The target was a bacterial protein containing a dinitrogenase iron-molybdenum cofactor biosynthesis domain. Its binding site centred on a loop near the C-terminus, together with a neighbouring strand and helices, and the binder was a 118-residue nanobody.

The target sequence was: MKIAITAHGEDRQATVDSRFGRADYFVLYDEEKDAWTALPNTQNLEAAHGAGIQAGQTLAKTGARVLITGHVGPKAFKVLQAEQIAMYSLGEMNGTAAEALAAFQSGKLTAIAVPNALDMKK

The starting nanobody was: EVQLVESGGGLVQPGGSLTLSCAASGSTSSISAMAWYRQAPGKKRELVAGINSDGSTYYMDSVKGRFTISRDNAKNSVYLQMNSLRAEDTAVYYCAAFGVRPPPPIYWGQGTLVTVSS

Folding the sequences together gives this model.
């Protein structure tokens, strides 16, 4: 199973990023290989619109089944759900991607079961 | 493991109000989030409103400003206050609860019928 974590850098020691669509990197952990890789999200950072949708499509191509991030908007959520990617919240965590993975593996992260990005029109 | 029981459905006139309730029992410490879905005849089940464990809420566009979701953690219950009801709100409403384990299991209630008709 591959687990994706939104982060400000490209390795397991990078600080987690609470943003999904505009995160700098996806740091990926492959449980079968016990291996870490990274995928830059730079093309989606420059998108005027739809950054979350594009990030979701990018993530789906990696075969990730779990996403650890802070906030997911409604459109990105729909893409991730359609790709059967389970979403988990960083909460107030400011640690590393490795710490976020450990928190997930120990059952300390809560699921994002409905979109949790602020409603843009509230 | 987790059982969900909905109540509060019924027949109401357009413009009327209903409050749906959903009580969870069983292994309730394993619930992270709760939501209301609905399914009209011949249509796919759709997410109406939800509340994550951190208190963040979601509403589908057609119900914003009319529906309010709330949760009472002490009672392991979620509520949907439905105001200004319209004919298109007619559906079976399902309570859903999401487990904490990956992938999170989804527990469903039996559904409660809401009919908005003159």

Every structure, gain and loss described here was computed rather than measured. Numbering runs sequentially along each chain, without an antibody scheme.

At the outset, the nanobody's CDR2 lay along the target loop. Asn52 hydrogen-bonded to the backbone of target Ala113 and Val114, Ser53 bonded to target Thr110, and Tyr58 rested on target Pro74, Val114 and Pro115. CDR3 covered target Tyr88, Phe104 and Ala113. From the framework, Leu47 met target Val114 and Lys64 formed a salt bridge with target Asp119. This design was the first reference, meaning the best so far, from which each variant was made and against which it was judged.

The Ser56→Asp variant, in CDR2, was predicted to perform far worse than the reference. Serine had only grazed target Asn116, and with aspartate the nanobody could not be placed reliably. So light a contact does not explain the loss, although an added charge beside the loop may have been unwelcome.

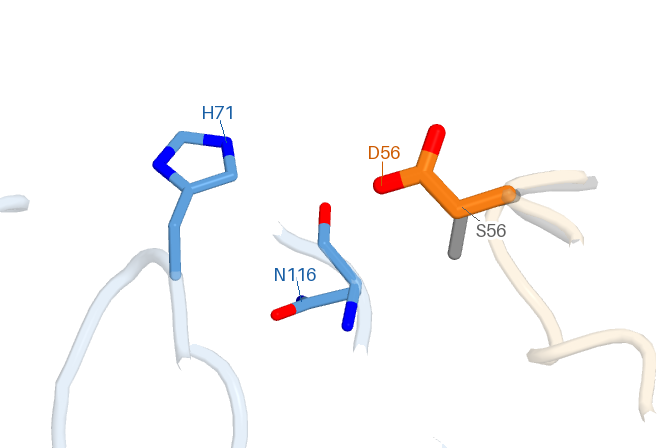
Ser56→Asp laid onto the reference pose near target His71 and Asn116, with the old side chain gray, the new one orange and target residues blue. The close-ups each come from a single predicted structure, whose polar contacts are dashed; only those that persist from model to model count as bonds in the text.

Under Asn52→Asp, the modelled interface became much weaker. The asparagine had bonded to the backbone of target Ala113 and Val114, whereas the variant had no dependable pose. Aspartate is almost the same shape, but its side chain cannot donate a hydrogen bond, and its charge probably sat badly near backbone carbonyls.

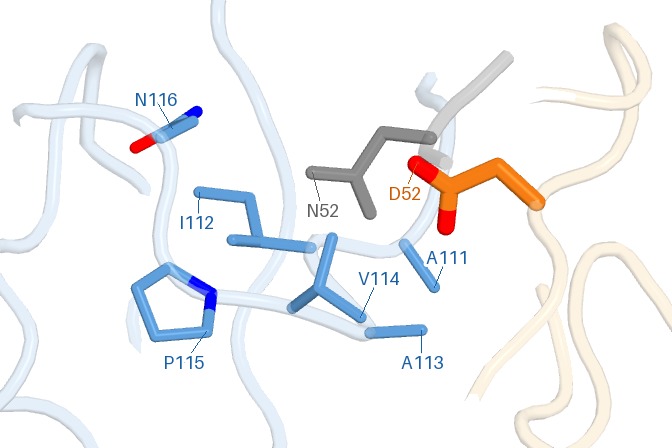
Asn52→Asp beside the target loop from Ala111 to Asn116.

After Ala33→Gln in CDR1 and Ser53→Gly in CDR2, the predicted affinity was much lower. Ala33 had brushed target Ala113 and Ser53 had bonded to target Thr110, but the new complex was too uncertain to read. Glutamine added bulk while glycine removed a hydroxyl, and this variant alone could not separate the two effects.

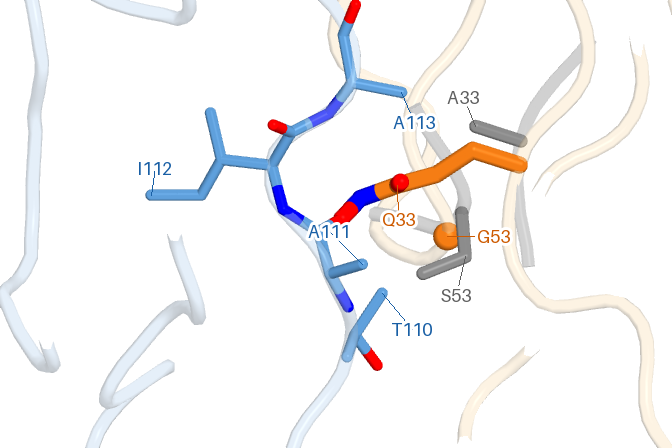
Ala33→Gln and Ser53→Gly with target Thr110 to Ala113.

With Ser53→Tyr and Tyr58→Leu, the nanobody was expected to bind far more loosely. No convincing pose emerged. The pair put a large ring where serine had bonded to target Thr110 and removed the ring lying on target Pro74, Val114 and Pro115. Aromatic faces stack well against proline, so leucine may have been a poor substitute, though either change could have been responsible.

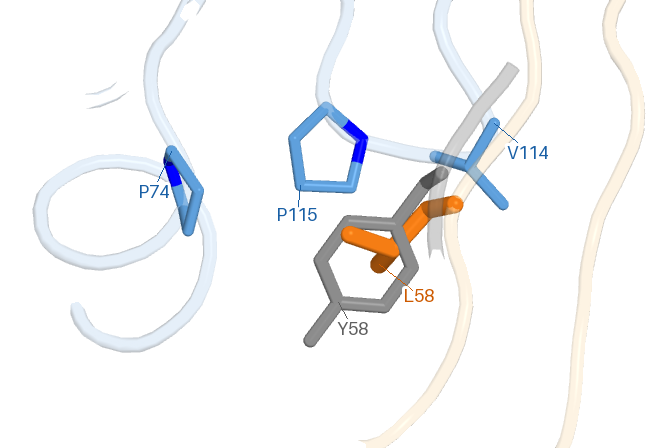
Tyr58→Leu against target Pro74, Val114 and Pro115.

The Gly50→Arg variant, in CDR2, was computed to fare much worse than the reference. Glycine had sat just within reach of target Val114, and the arginine variant found no trustworthy placement. There was probably no room for a long, charged side chain against this hydrophobic part of the loop.

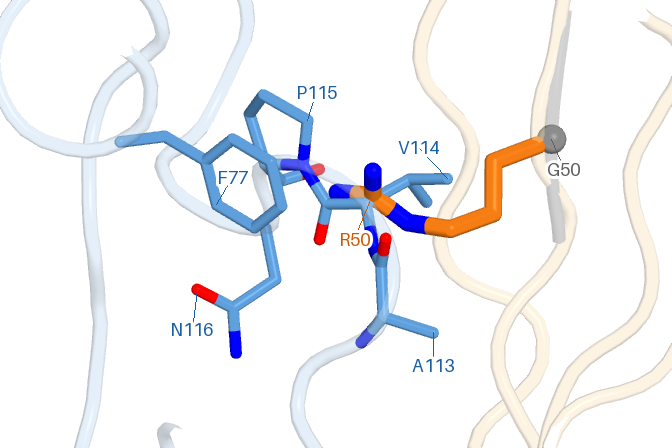
Gly50→Arg laid onto the reference pose, with target Phe77 and Ala113 to Asn116.

Under Asn52→Phe, the predicted interface weakened sharply. Phenylalanine has no polar group to replace the amide's bonds to target Ala113 and Val114, and the binding mode became uncertain. Taken with the aspartate result, this suggested that the position depended on specific hydrogen bonding.

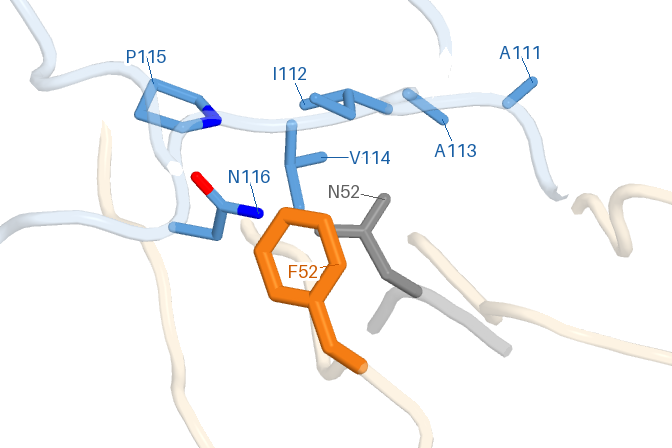
Asn52→Phe alongside target Ala111 to Asn116.

After Ser53→Gly alone, the predicted affinity was higher, and this variant became the reference. The hydrogen bond to target Thr110 gave way to a faint contact, so the contacts did not explain the gain. Perhaps glycine let the CDR2 turn relax, and the bond had been worth little in competition with water. The result also pointed to Gln33 as the likely problem in the earlier pair.

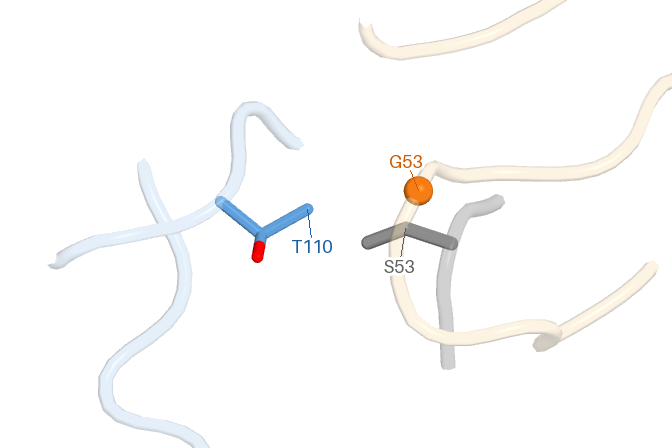
Ser53→Gly next to target Thr110.

With Ser32→Asn in CDR1 and the reversal Gly53→Ser, binding was expected to be much looser. Ser32 and Gly53 had lightly touched target Ala111 and Thr110, respectively, and the variant could not be positioned with confidence. Restoring serine presumably surrendered the previous gain, but the size of the drop suggested that the larger residue at 32 also hurt.

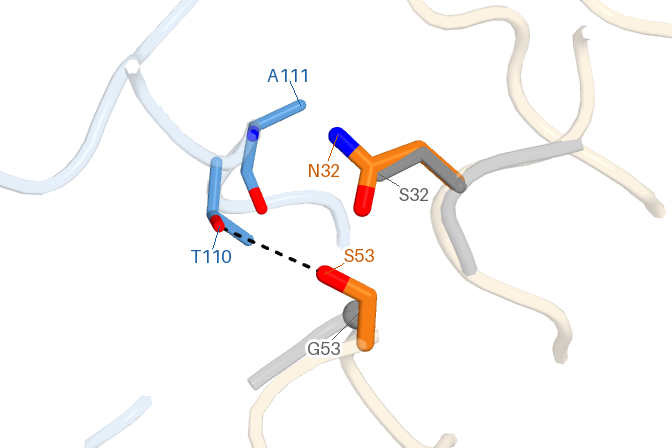
Ser32→Asn and Gly53→Ser near target Thr110 and Ala111.

The variant combining Asn52→Asp with Phe98→Leu in CDR3 was predicted to do far worse than the reference. Both original residues had engaged target Ala113, one by hydrogen bonding and the other by packing, and no reliable pose remained. Asp52 had already been damaging alone, so little could be learned about Leu98.

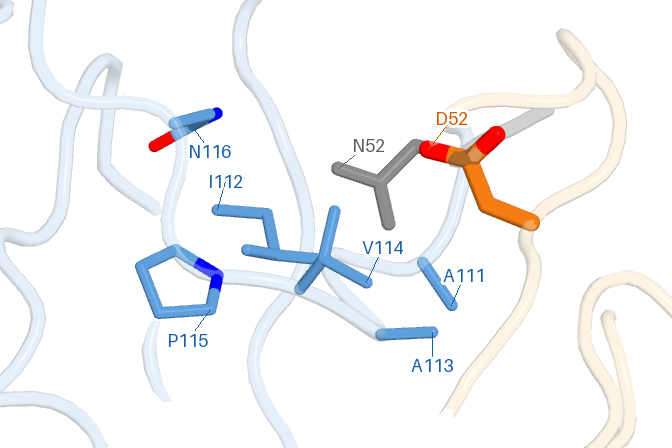
Asn52→Asp with target loop residues Ala111 to Asn116.

Under Asp54→Asn and Tyr58→Ile, both in CDR2, the computed interface became far weaker. Asp54 had only skimmed target Ser89 and Thr110, while Tyr58 had covered the target's proline and valine patch. The new arrangement was unresolved. Losing the ring was again a plausible cause, but Tyr58 had not been changed in isolation.

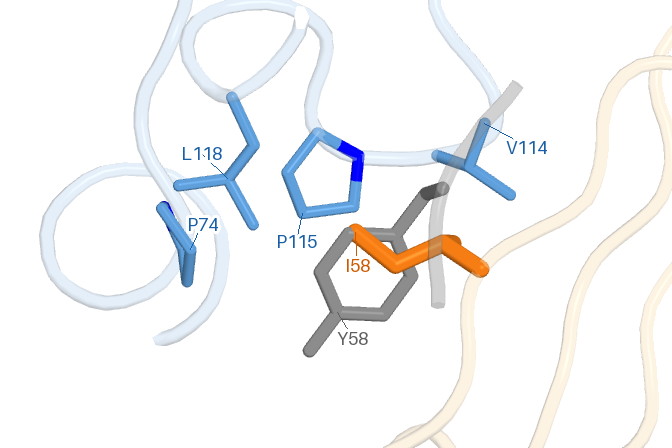
Tyr58→Ile with target Pro74, Val114, Pro115 and Leu118.

After Phe98→Pro and Val100→Ala in CDR3, the predicted affinity rose, and both changes joined Gly53 in the reference. Pro98 lay against target Ala111 as well as Ala113, and Ala100 kept a light touch on target Tyr88 while adding one on target Phe104. The pose also shifted. Framework Tyr37 gained a hydrogen bond to target Gln81, Leu47 reached target Pro115, and the backbone of Gly99 bonded to target Tyr88, although Pro102 lost its packing on target Phe104. Smaller side chains and a stiffer CDR3 base may have let the nanobody seat better, but the credit belonged to the pair.

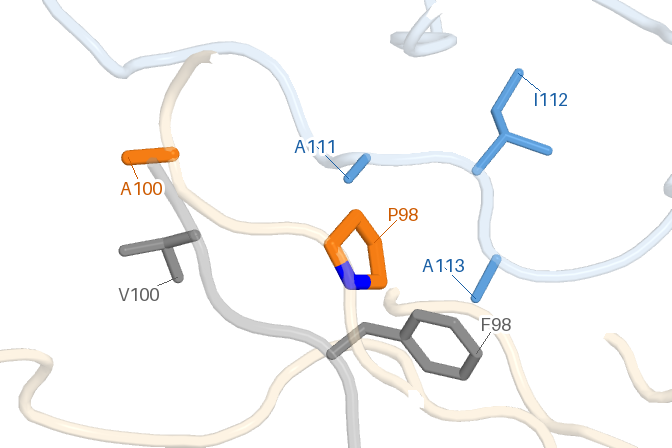
Phe98→Pro and Val100→Ala with target Ala111, Ile112 and Ala113.

With Ala33→Gly, the nanobody was expected to bind more tightly, and this change was carried forward too. Alanine had made glancing contacts with target Ala111 and Ala113, and glycine kept only the latter. No new contact accounted for the gain. Removing the methyl may have eased the approach to the loop, consistent with glutamine's apparent cost here.

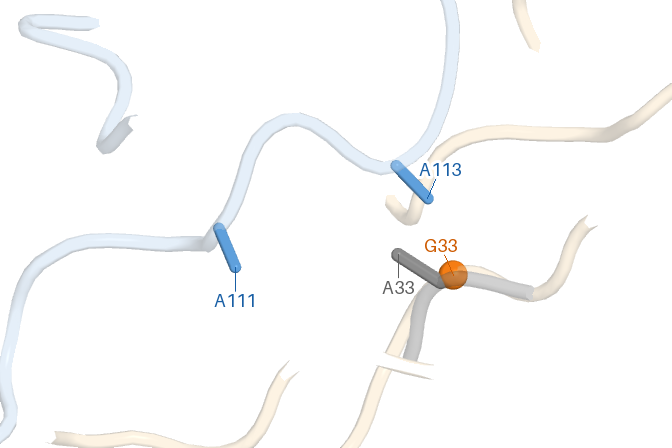
Ala33→Gly facing target Ala111 and Ala113.

The Asn52→Asp variant, made on this updated reference, was predicted to perform far worse. This time the contacts could be read. Aspartate kept a hydrogen bond to the backbone of target Ala113 but merely rested against target Val114. Elsewhere, Leu47 lost its contact with that valine, and Arg101 lost both a salt bridge to target Glu31 and its backbone bond to target Tyr88. The amide therefore seemed to hold the nanobody in a register on which other contacts depended.

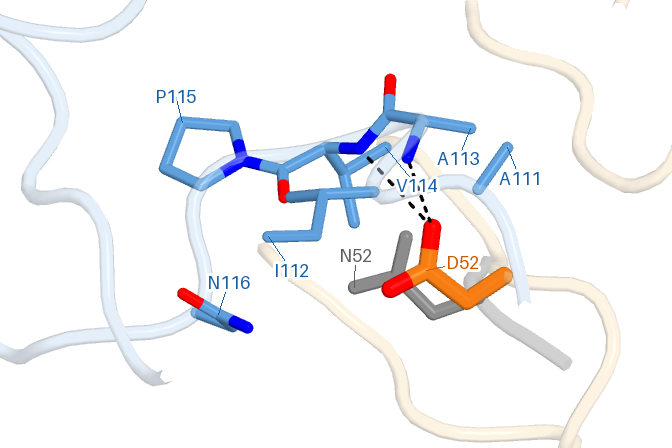
Asn52→Asp against the target segment from Ala111 to Asn116.

Under Ala35→Val in CDR1 and Pro102→Gly in CDR3, the modelled interface became weaker. Valine packed against target Val114, which alanine had scarcely reached, but glycine gave up the proline's seat on target Val66, Ala86 and Tyr88 and only brushed target Ala111 and Ile112. In the shifted pose, Ser32 met target Ala111 and Pro103 met target Phe77 and Gln81. However, Tyr37 lost its bond to target Gln81, and Leu47 left target Phe77 and Val114. The new packing apparently did not repay these losses, whichever change caused them.

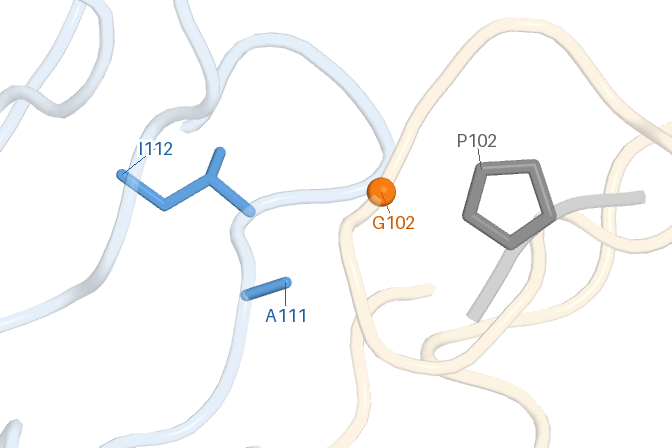
Pro102→Gly near target Ala111 and Ile112, with the old binder laid onto the new pose.

After Ser32→Leu and Gly33→Asp, the computed affinity fell steeply. Leucine made no consistent contact where serine had grazed target Thr110 and Ala111, while aspartate pressed on target Ala113, which glycine had hardly touched. Arg101 lost its backbone bond to target Tyr88, and Pro105 came off target Gln84. A carboxylate against a nonpolar alanine was probably costly, though leucine may have contributed.

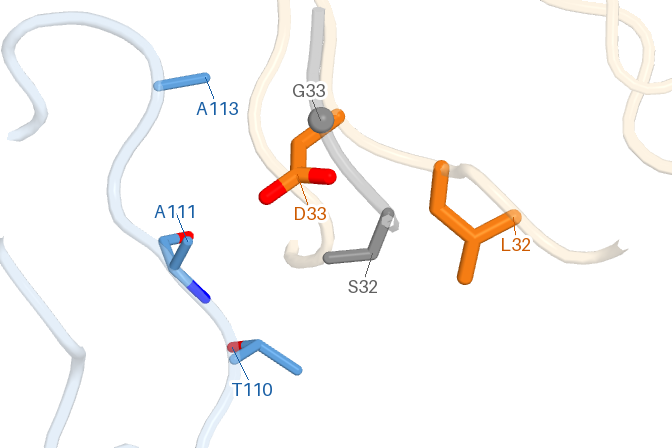
Gly33→Asp and Ser32→Leu with target Thr110, Ala111 and Ala113.

With Ala35→Tyr and Pro105→Asp, the nanobody was predicted to bind much more loosely. Ala35 had sat lightly by target Ala113 and Val114, and Pro105 in CDR3 had leaned on target Gln84. The variant gave no credible pose. Tyrosine may have crowded the loop, or replacing proline may have loosened CDR3.

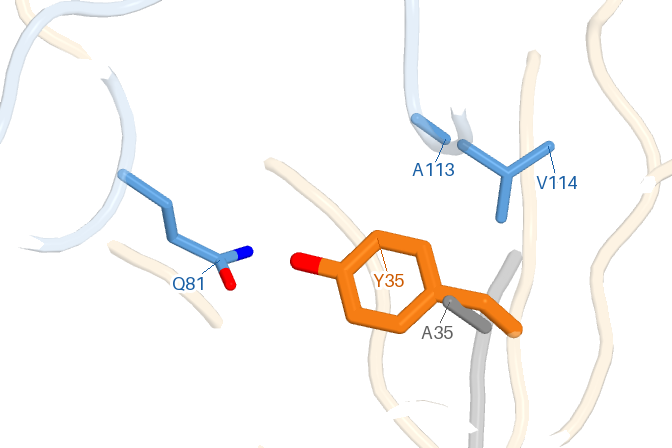
Ala35→Tyr near target Gln81, Ala113 and Val114.

The best design overall carried Ala33→Gly, Ser53→Gly, Phe98→Pro and Val100→Ala. It was predicted to bind far better than the starting nanobody, with a confidently modelled interface.

Its sequence was: EVQLVESGGGLVQPGGSLTLSCAASGSTSSISGMAWYRQAPGKKRELVAGINGDGSTYYMDSVKGRFTISRDNAKNSVYLQMNSLRAEDTAVYYCAAPGARPPPPIYWGQGTLVTVSS

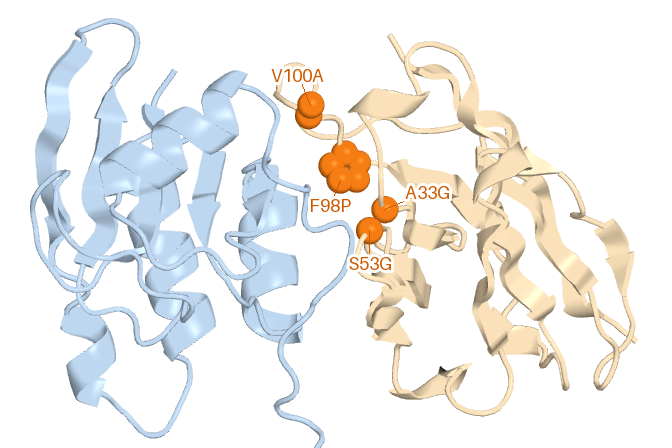
The final complex, with the target pale blue, the binder pale orange and the side chains that differ from the start as orange spheres.

The predictions favored a binder that met the target loop with an amide and otherwise left it room. That meant Asn52 on the backbone of target Ala113 and Val114, with glycine at binder positions 33, 50 and 53. Around this anchor, the preferred design kept aromatic Tyr58 and aliphatic Leu47 on the hydrophobic patch formed by target Pro74, Phe77, Val114 and Pro115, with Tyr37 bonding to target Gln81. In CDR3 it used the compact Pro98 and Ala100 pair, backbone bonds from Gly99 and Arg101 to target Tyr88, the positive charge of Arg101 against target Glu31, and packing from Pro102 and Pro105. The clearest things to avoid were aspartate at binder positions 52 and 56 and large side chains at 50, 52 and probably 33. On the weaker evidence of paired changes, the predictions also disfavored enlarging binder residues 32 or 35, or replacing Tyr58, Pro102 or Pro105.